# Side-chain replacements in a minibinder against a ribonucleotide reductase activating protein

The target is the anaerobic ribonucleoside-triphosphate reductase activating protein from Enterocloster bolteae.

Target sequence: MLLFHDAGVSVEGVPGHKTLCFYLTGCLNHCKNCHYPELRDSKYGECLKDKFYHIVELYIDYISCVAFMGEGTIQDRDELISYAKYVQDRGLKNCLYCGRNVRIEEWMSVFDYIKTGAYIEKAGPLTKSGTNQRMFYKDGSSYVDITYRFWNA

Starting minibinder: DEEEELAEAYEALRALARTAFETLDREVFERQKNRVKERFKNSSVKKFVNDQLDLFSRSFDRGEFAALAQ

Backbone model:
Amino acid sequence: MLLFHDAGVSVEGVPGHKTLCFYLTGCLNHCKNCHYPELRDSKYGECLKDKFYHIVELYIDYISCVAFMGEGTIQDRDELISYAKYVQDRGLKNCLYCGRNVRIEEWMSVFDYIKTGAYIEKAGPLTKSGTNQRMFYKDGSSYVDITYRFWNA
Amino acid sequence: DEEEELAEAYEALRALARTAFETLDREVFERQKNRVKERFKNSSVKKFVNDQLDLFSRSFDRGEFAALAQ
């Protein structure tokens, strides 16, 4: 089951969107300079199932996107996909922030936006052109790299 | 019953979010938050209410309501 330790709003995390972000626990990424090392502990946080729908509905008139910062474990994927579908059914975009250095996986296809790549200090954040991280947008049936939208700020 | 209390709590929390968004005034927000907290202090939904009040307080502290208003 998915756990989260915080929720909040960002106008910078998904280009062009006012985004409600859920910060998930059980991060599979072992990034060297993680500012929230407790996110790697799957025992930390609150049960997302009990609060997700209520929080989304409290913010729904003020946002255009819901993002999941993390992905939990492989056992949590059906639950995560169900939330992403709910968000779309409510007329919002959804986003996955995946902290793994992988190509887009088939199970991720429910997401309108997908960020891949771990934070690597030498490469810099998404806002720096040297970054190893990539943001993708689903344009029709394929994902297009839109990372450059972070570099024009 | 619990379903009715949850519906009442949800509507109170929606009103609080609206106040935060429309006024962007921390003192007005805090007064209304404290009224909501007091209203539900003996309710079966007290934990739900308090958790949501804490979330809104963090959102206010981080300037997120102001960002949403832009």

Every structure and outcome here is a computational prediction, and none comes from an experiment.

Trial 1. We begin with S59P, in the binder's third helix, and it ranks far lower than the start. Serine hydrogen-bonds to target Y59, while proline only grazes that residue and target A7 and G8. Proline also lacks the backbone NH that a helix relies on, so distortion may add to the cost of the lost bond.

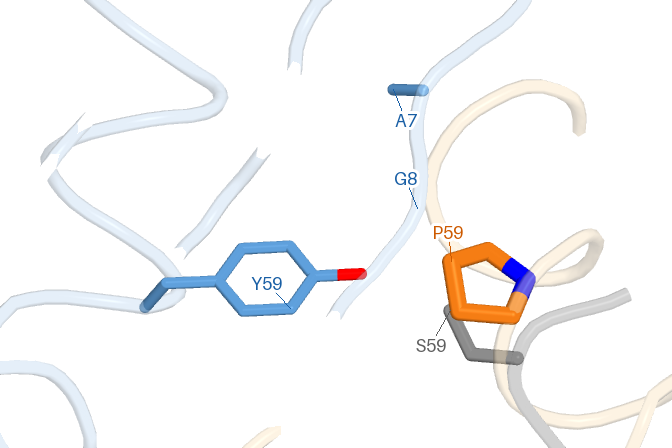
Binder replacement S59P, with the old side chain in gray, the new one in orange and target A7, G8 and Y59 in blue. Only one of the repeated predictions is pictured each time, with dashes for its possible hydrogen bonds; a bond that most other predictions lack is treated as absent in the text.

Trial 2. F65L, in the fourth helix, also ranks far lower than the start. Phenylalanine makes only glancing contact with target Y59, and the leucine variant cannot be placed reliably on the target. Perhaps the ring supports the binder's own fold, but the contacts don't tell us.

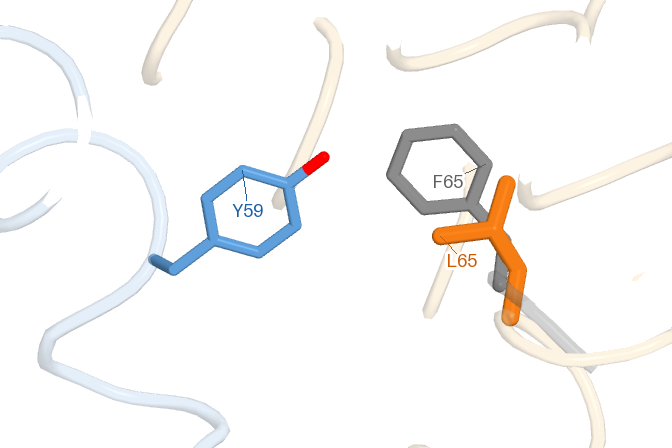
Binder replacement F65L beside target Y59.

Trial 3. With R62K, in the third helix, the design ranks far lower than the start. Arginine forms a salt bridge with target D6 and a hydrogen bond to the backbone of target A7. Lysine keeps the charge, yet yields no dependable model of the complex, which suggests that arginine's reach and branched hydrogen-bonding group matter too.

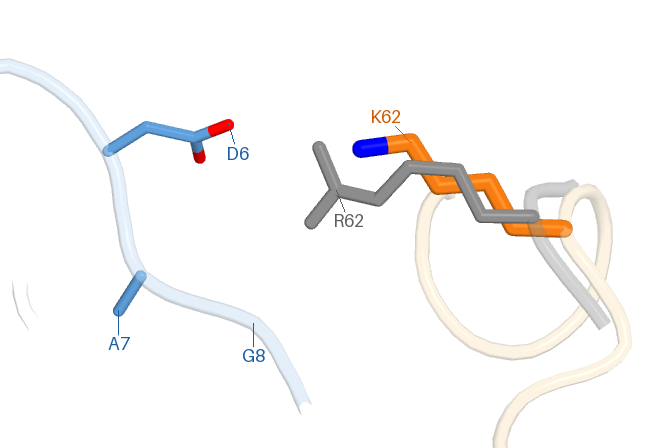
R62K with target D6, A7 and G8.

Trial 4. A17I, in the first helix, ranks far higher than the start. Alanine hardly reaches target L58, whereas isoleucine rests against target Y59 and Y62. The larger hydrophobic side chain probably fills space beside these rings. Binder L68 also trades its contact with target Y62 for target S10 and V11. We carry A17I forward in the running best.

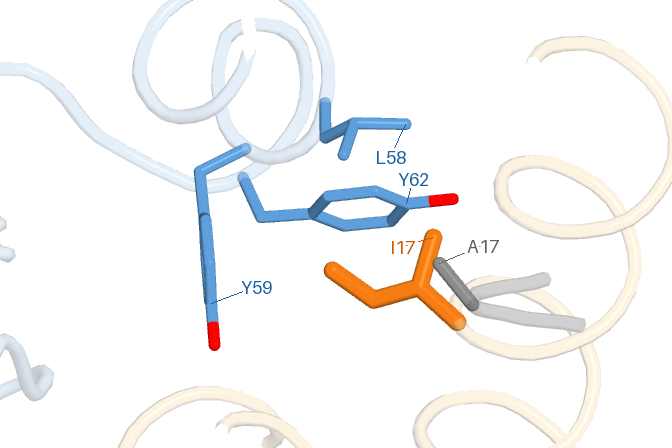
A17I among target L58, Y59 and Y62.

Trial 5. Back in the third helix, F56L ranks lower than the running best. Phenylalanine spans target L58 and Y59, and leucine keeps only the tyrosine. Binder I17 picks up target L58, but that apparently does not make up for the missing ring.

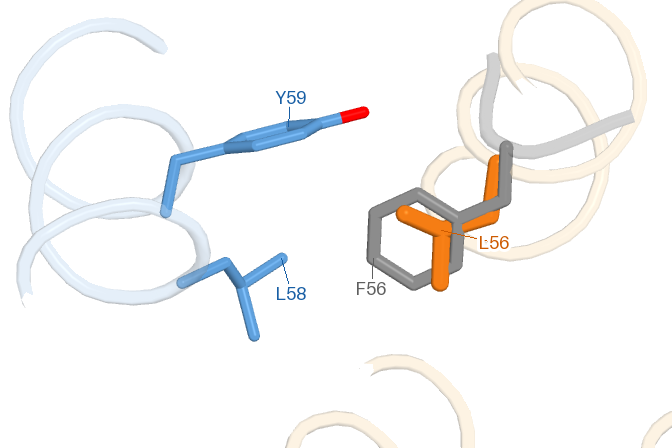
F56L next to target L58 and Y59.

Trial 6. The first-helix replacement R18I ranks far lower than the running best. Both side chains merely brush target Y62, so the cause may be indirect. Among other shifts, binder I17 loses its packing against target Y62, and binder S59 loses its hydrogen bond to target Y59.

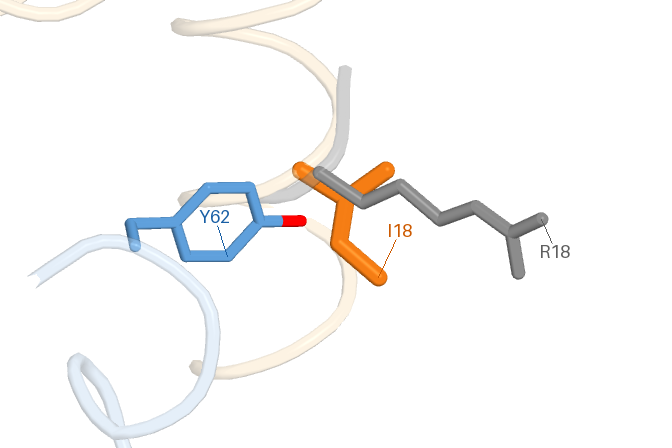
R18I shown with target Y62.

Trial 7. L68Y, in the fourth helix, ranks far lower than the running best. Leucine lies against target V9, S10, V11 and K18. Tyrosine keeps the packing and backbone hydrogen bond with target K18 but leaves the other three, instead meeting target Y62 and hydrogen-bonding to its backbone. Binder I17 meanwhile loses target Y62. The bulky ring seems a poor fit for the leucine's site.

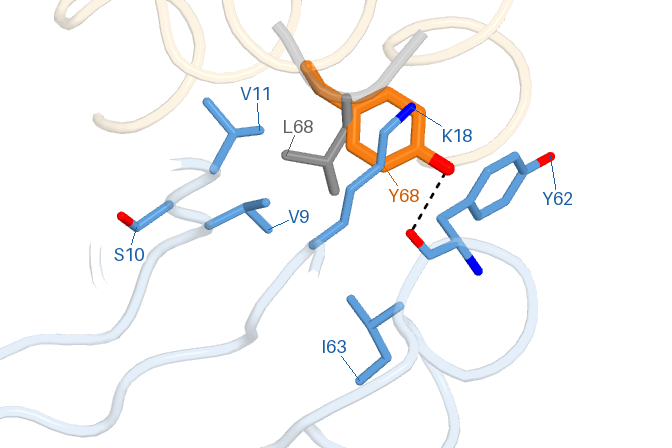
L68Y with target V9, S10, V11, K18, Y62 and I63.

Trial 8. Reversing a charge in the fourth helix, E64K ranks far lower than the running best. Both residues sit against target G8 and V9, but only glutamate hydrogen-bonds to that valine's backbone. Lysine's side chain cannot accept a hydrogen bond, which is a likely part of the penalty. Binder S59 and R62 also lose their hydrogen bonds to target Y59 and A7, respectively.

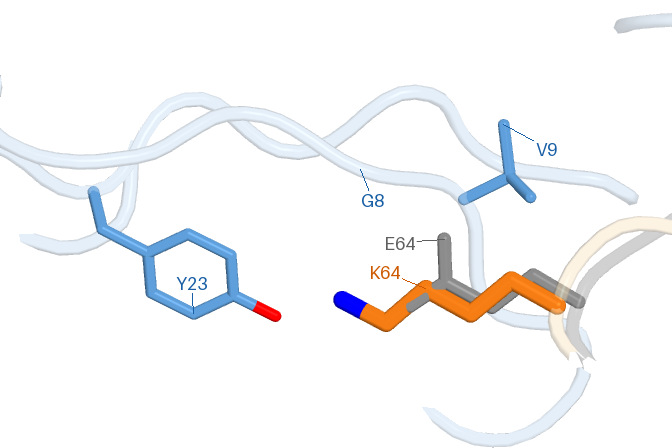
E64K near target G8, V9 and Y23.

Trial 9. R62L ranks far lower than the running best. Arginine's salt bridge to target D6 and its bond to the backbone of target A7 both disappear, and leucine finds no lasting contact. A short nonpolar side chain appears to have little to offer these polar partners.

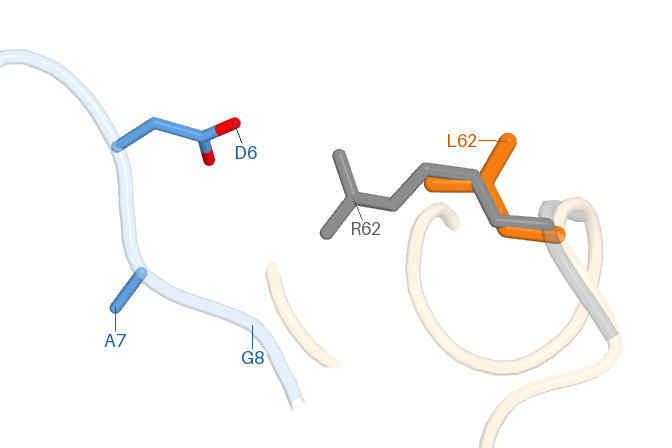
R62L alongside target D6, A7 and G8.

Trial 10. With R18L, the design ranks far lower than the running best. Leucine, like arginine, only skims target Y62. Farther away, binder L68 lets go of target S10 and V11, and binder A67 picks up that valine. Two hydrophobic replacements have now fared badly here, so arginine may have a role within the binder, although its target contacts don't explain the drop.

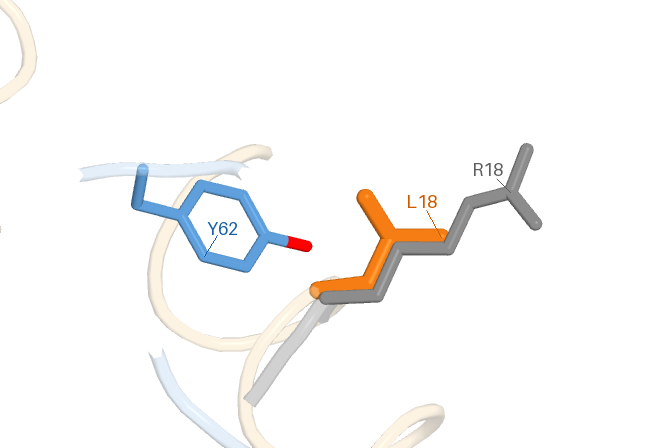
R18L beside target Y62.

Trial 11. D51Q, in the third helix, ranks lower than the running best. Aspartate sits near the like charge of target E46, but it also packs against target K51 and forms a salt bridge with it. Glutamine makes only a hydrogen bond to that lysine. Relieving the repulsion seems not to repay the lost attraction and packing.

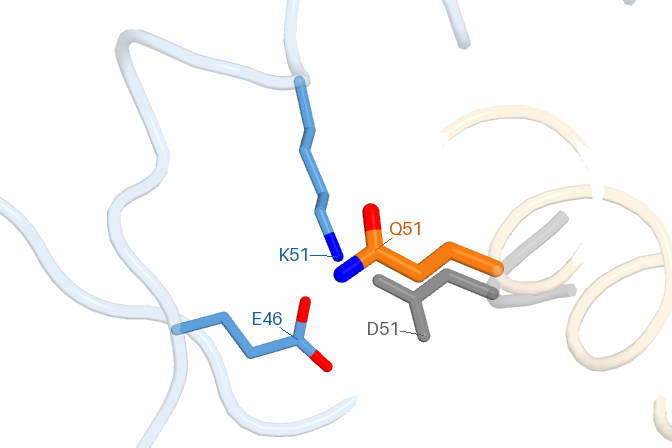
D51Q with target E46 and K51.

Trial 12. At the same position, D51W ranks about level with the running best. Tryptophan gives up the salt bridge too, but spreads across target F4, E46, K51 and I55. That broad packing plausibly offsets the loss in a way glutamine cannot. With no clear gain, we keep the aspartate.

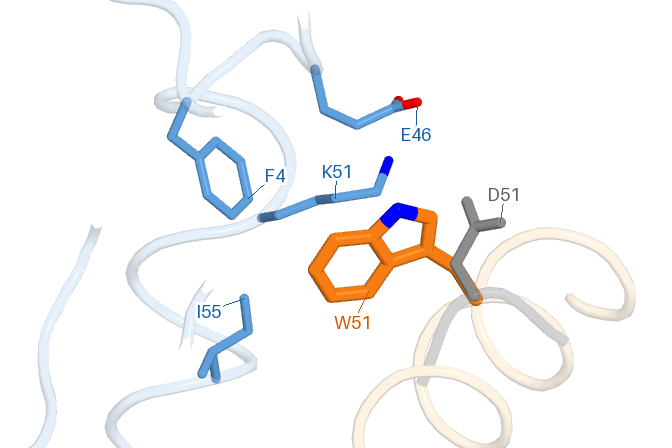
D51W among target F4, E46, K51 and I55.

Trial 13. In the first helix, Y10L ranks higher than the running best. Tyrosine leans on target E57 and L58, while leucine meets target H54. Elsewhere, binder L55 gains target D6, binder F56 loses target L58, and binder S59 and R62 lose their hydrogen bonds to target Y59 and A7. The smaller side chain may sit more comfortably against the target's helix, though these mixed changes leave the cause uncertain. The running best now carries Y10L+A17I.

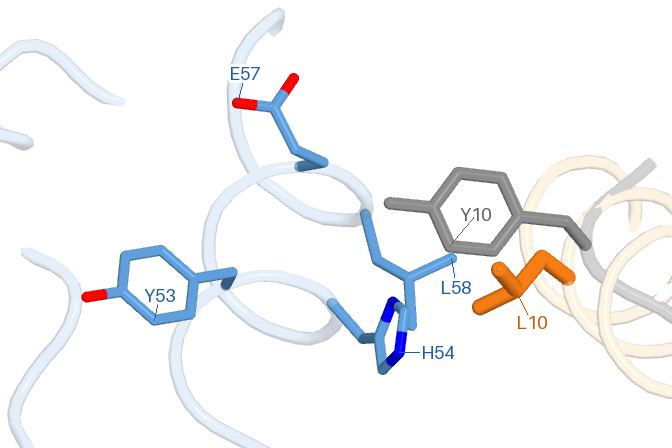
Y10L with target Y53, H54, E57 and L58.

Trial 14. L68M leaves the ranking about unchanged from the running best. Methionine loses target S10 but preserves the packing with target V9, V11 and K18, along with the backbone hydrogen bond to that lysine. A flexible hydrophobic chain seems to fit where tyrosine does not. Leucine stays.

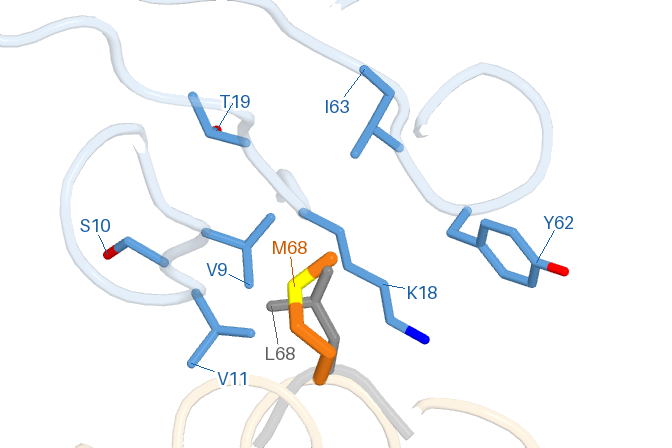
L68M near target V9, S10, V11, K18 and Y62.

Trial 15. R62L, now made on Y10L+A17I, again ranks far lower than the running best. Leucine still holds no stable contact with the target. Here arginine already lacks the bond to target A7, which points to its salt bridge with target D6 as an important loss. Binder E64 also loses its hydrogen bond to the backbone of target V9, and that may contribute.

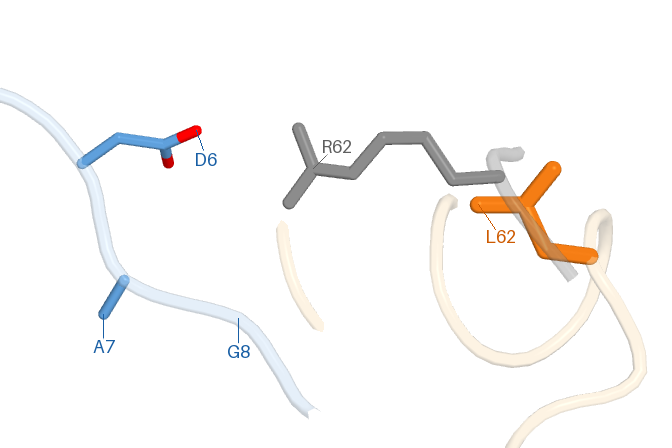
R62L shown with target D6, A7 and G8.

Trial 16. I17V ranks about the same as the running best. Valine keeps target Y62 but gives up target Y59, which binder F21 now contacts. That neighbor may compensate for the shorter side chain. We retain isoleucine.

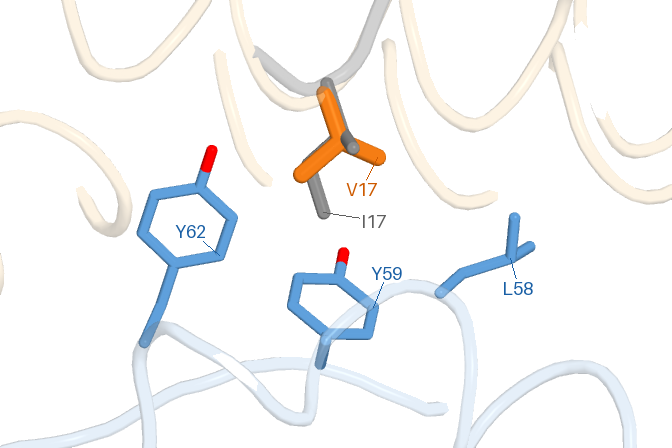
I17V beside target L58, Y59 and Y62.

The best design overall is Y10L+A17I, and it ranks far higher than the start, with a confidently predicted interface.

Final sequence: DEEEELAEALEALRALIRTAFETLDREVFERQKNRVKERFKNSSVKKFVNDQLDLFSRSFDRGEFAALAQ

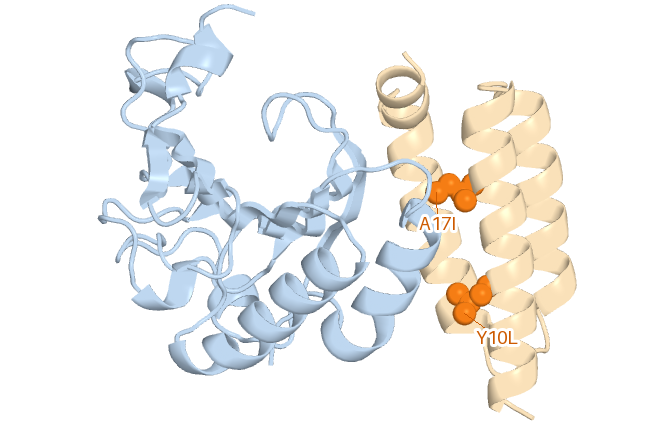
The whole final complex, with the target in pale blue, the binder in pale orange and the side chains that differ from the start as orange spheres.

So what does this target want from a binder? Along the target surface formed by H54, L58, Y59 and Y62, the predictions favor well-fitted hydrophobic side chains. Binder position 17 does best with isoleucine or valine, position 10 prefers leucine to tyrosine, and position 56 prefers phenylalanine to leucine. At binder position 68, leucine or methionine suits the patch around target V9, V11 and K18.

The predictions also favor specific polar partners: binder R62 for target D6, and binder E64 for the backbone of target V9. Binder position 51 can use either aspartate's salt bridge or tryptophan's broad packing, while glutamine ranks lower. Binder R18 and F65 are best kept, although both show little target contact in the designs where they are replaced.

For predicted binding, the binder changes to avoid are proline at 59, lysine or leucine at 62, lysine at 64, leucine at 65, tyrosine at 68, and isoleucine or leucine at 18.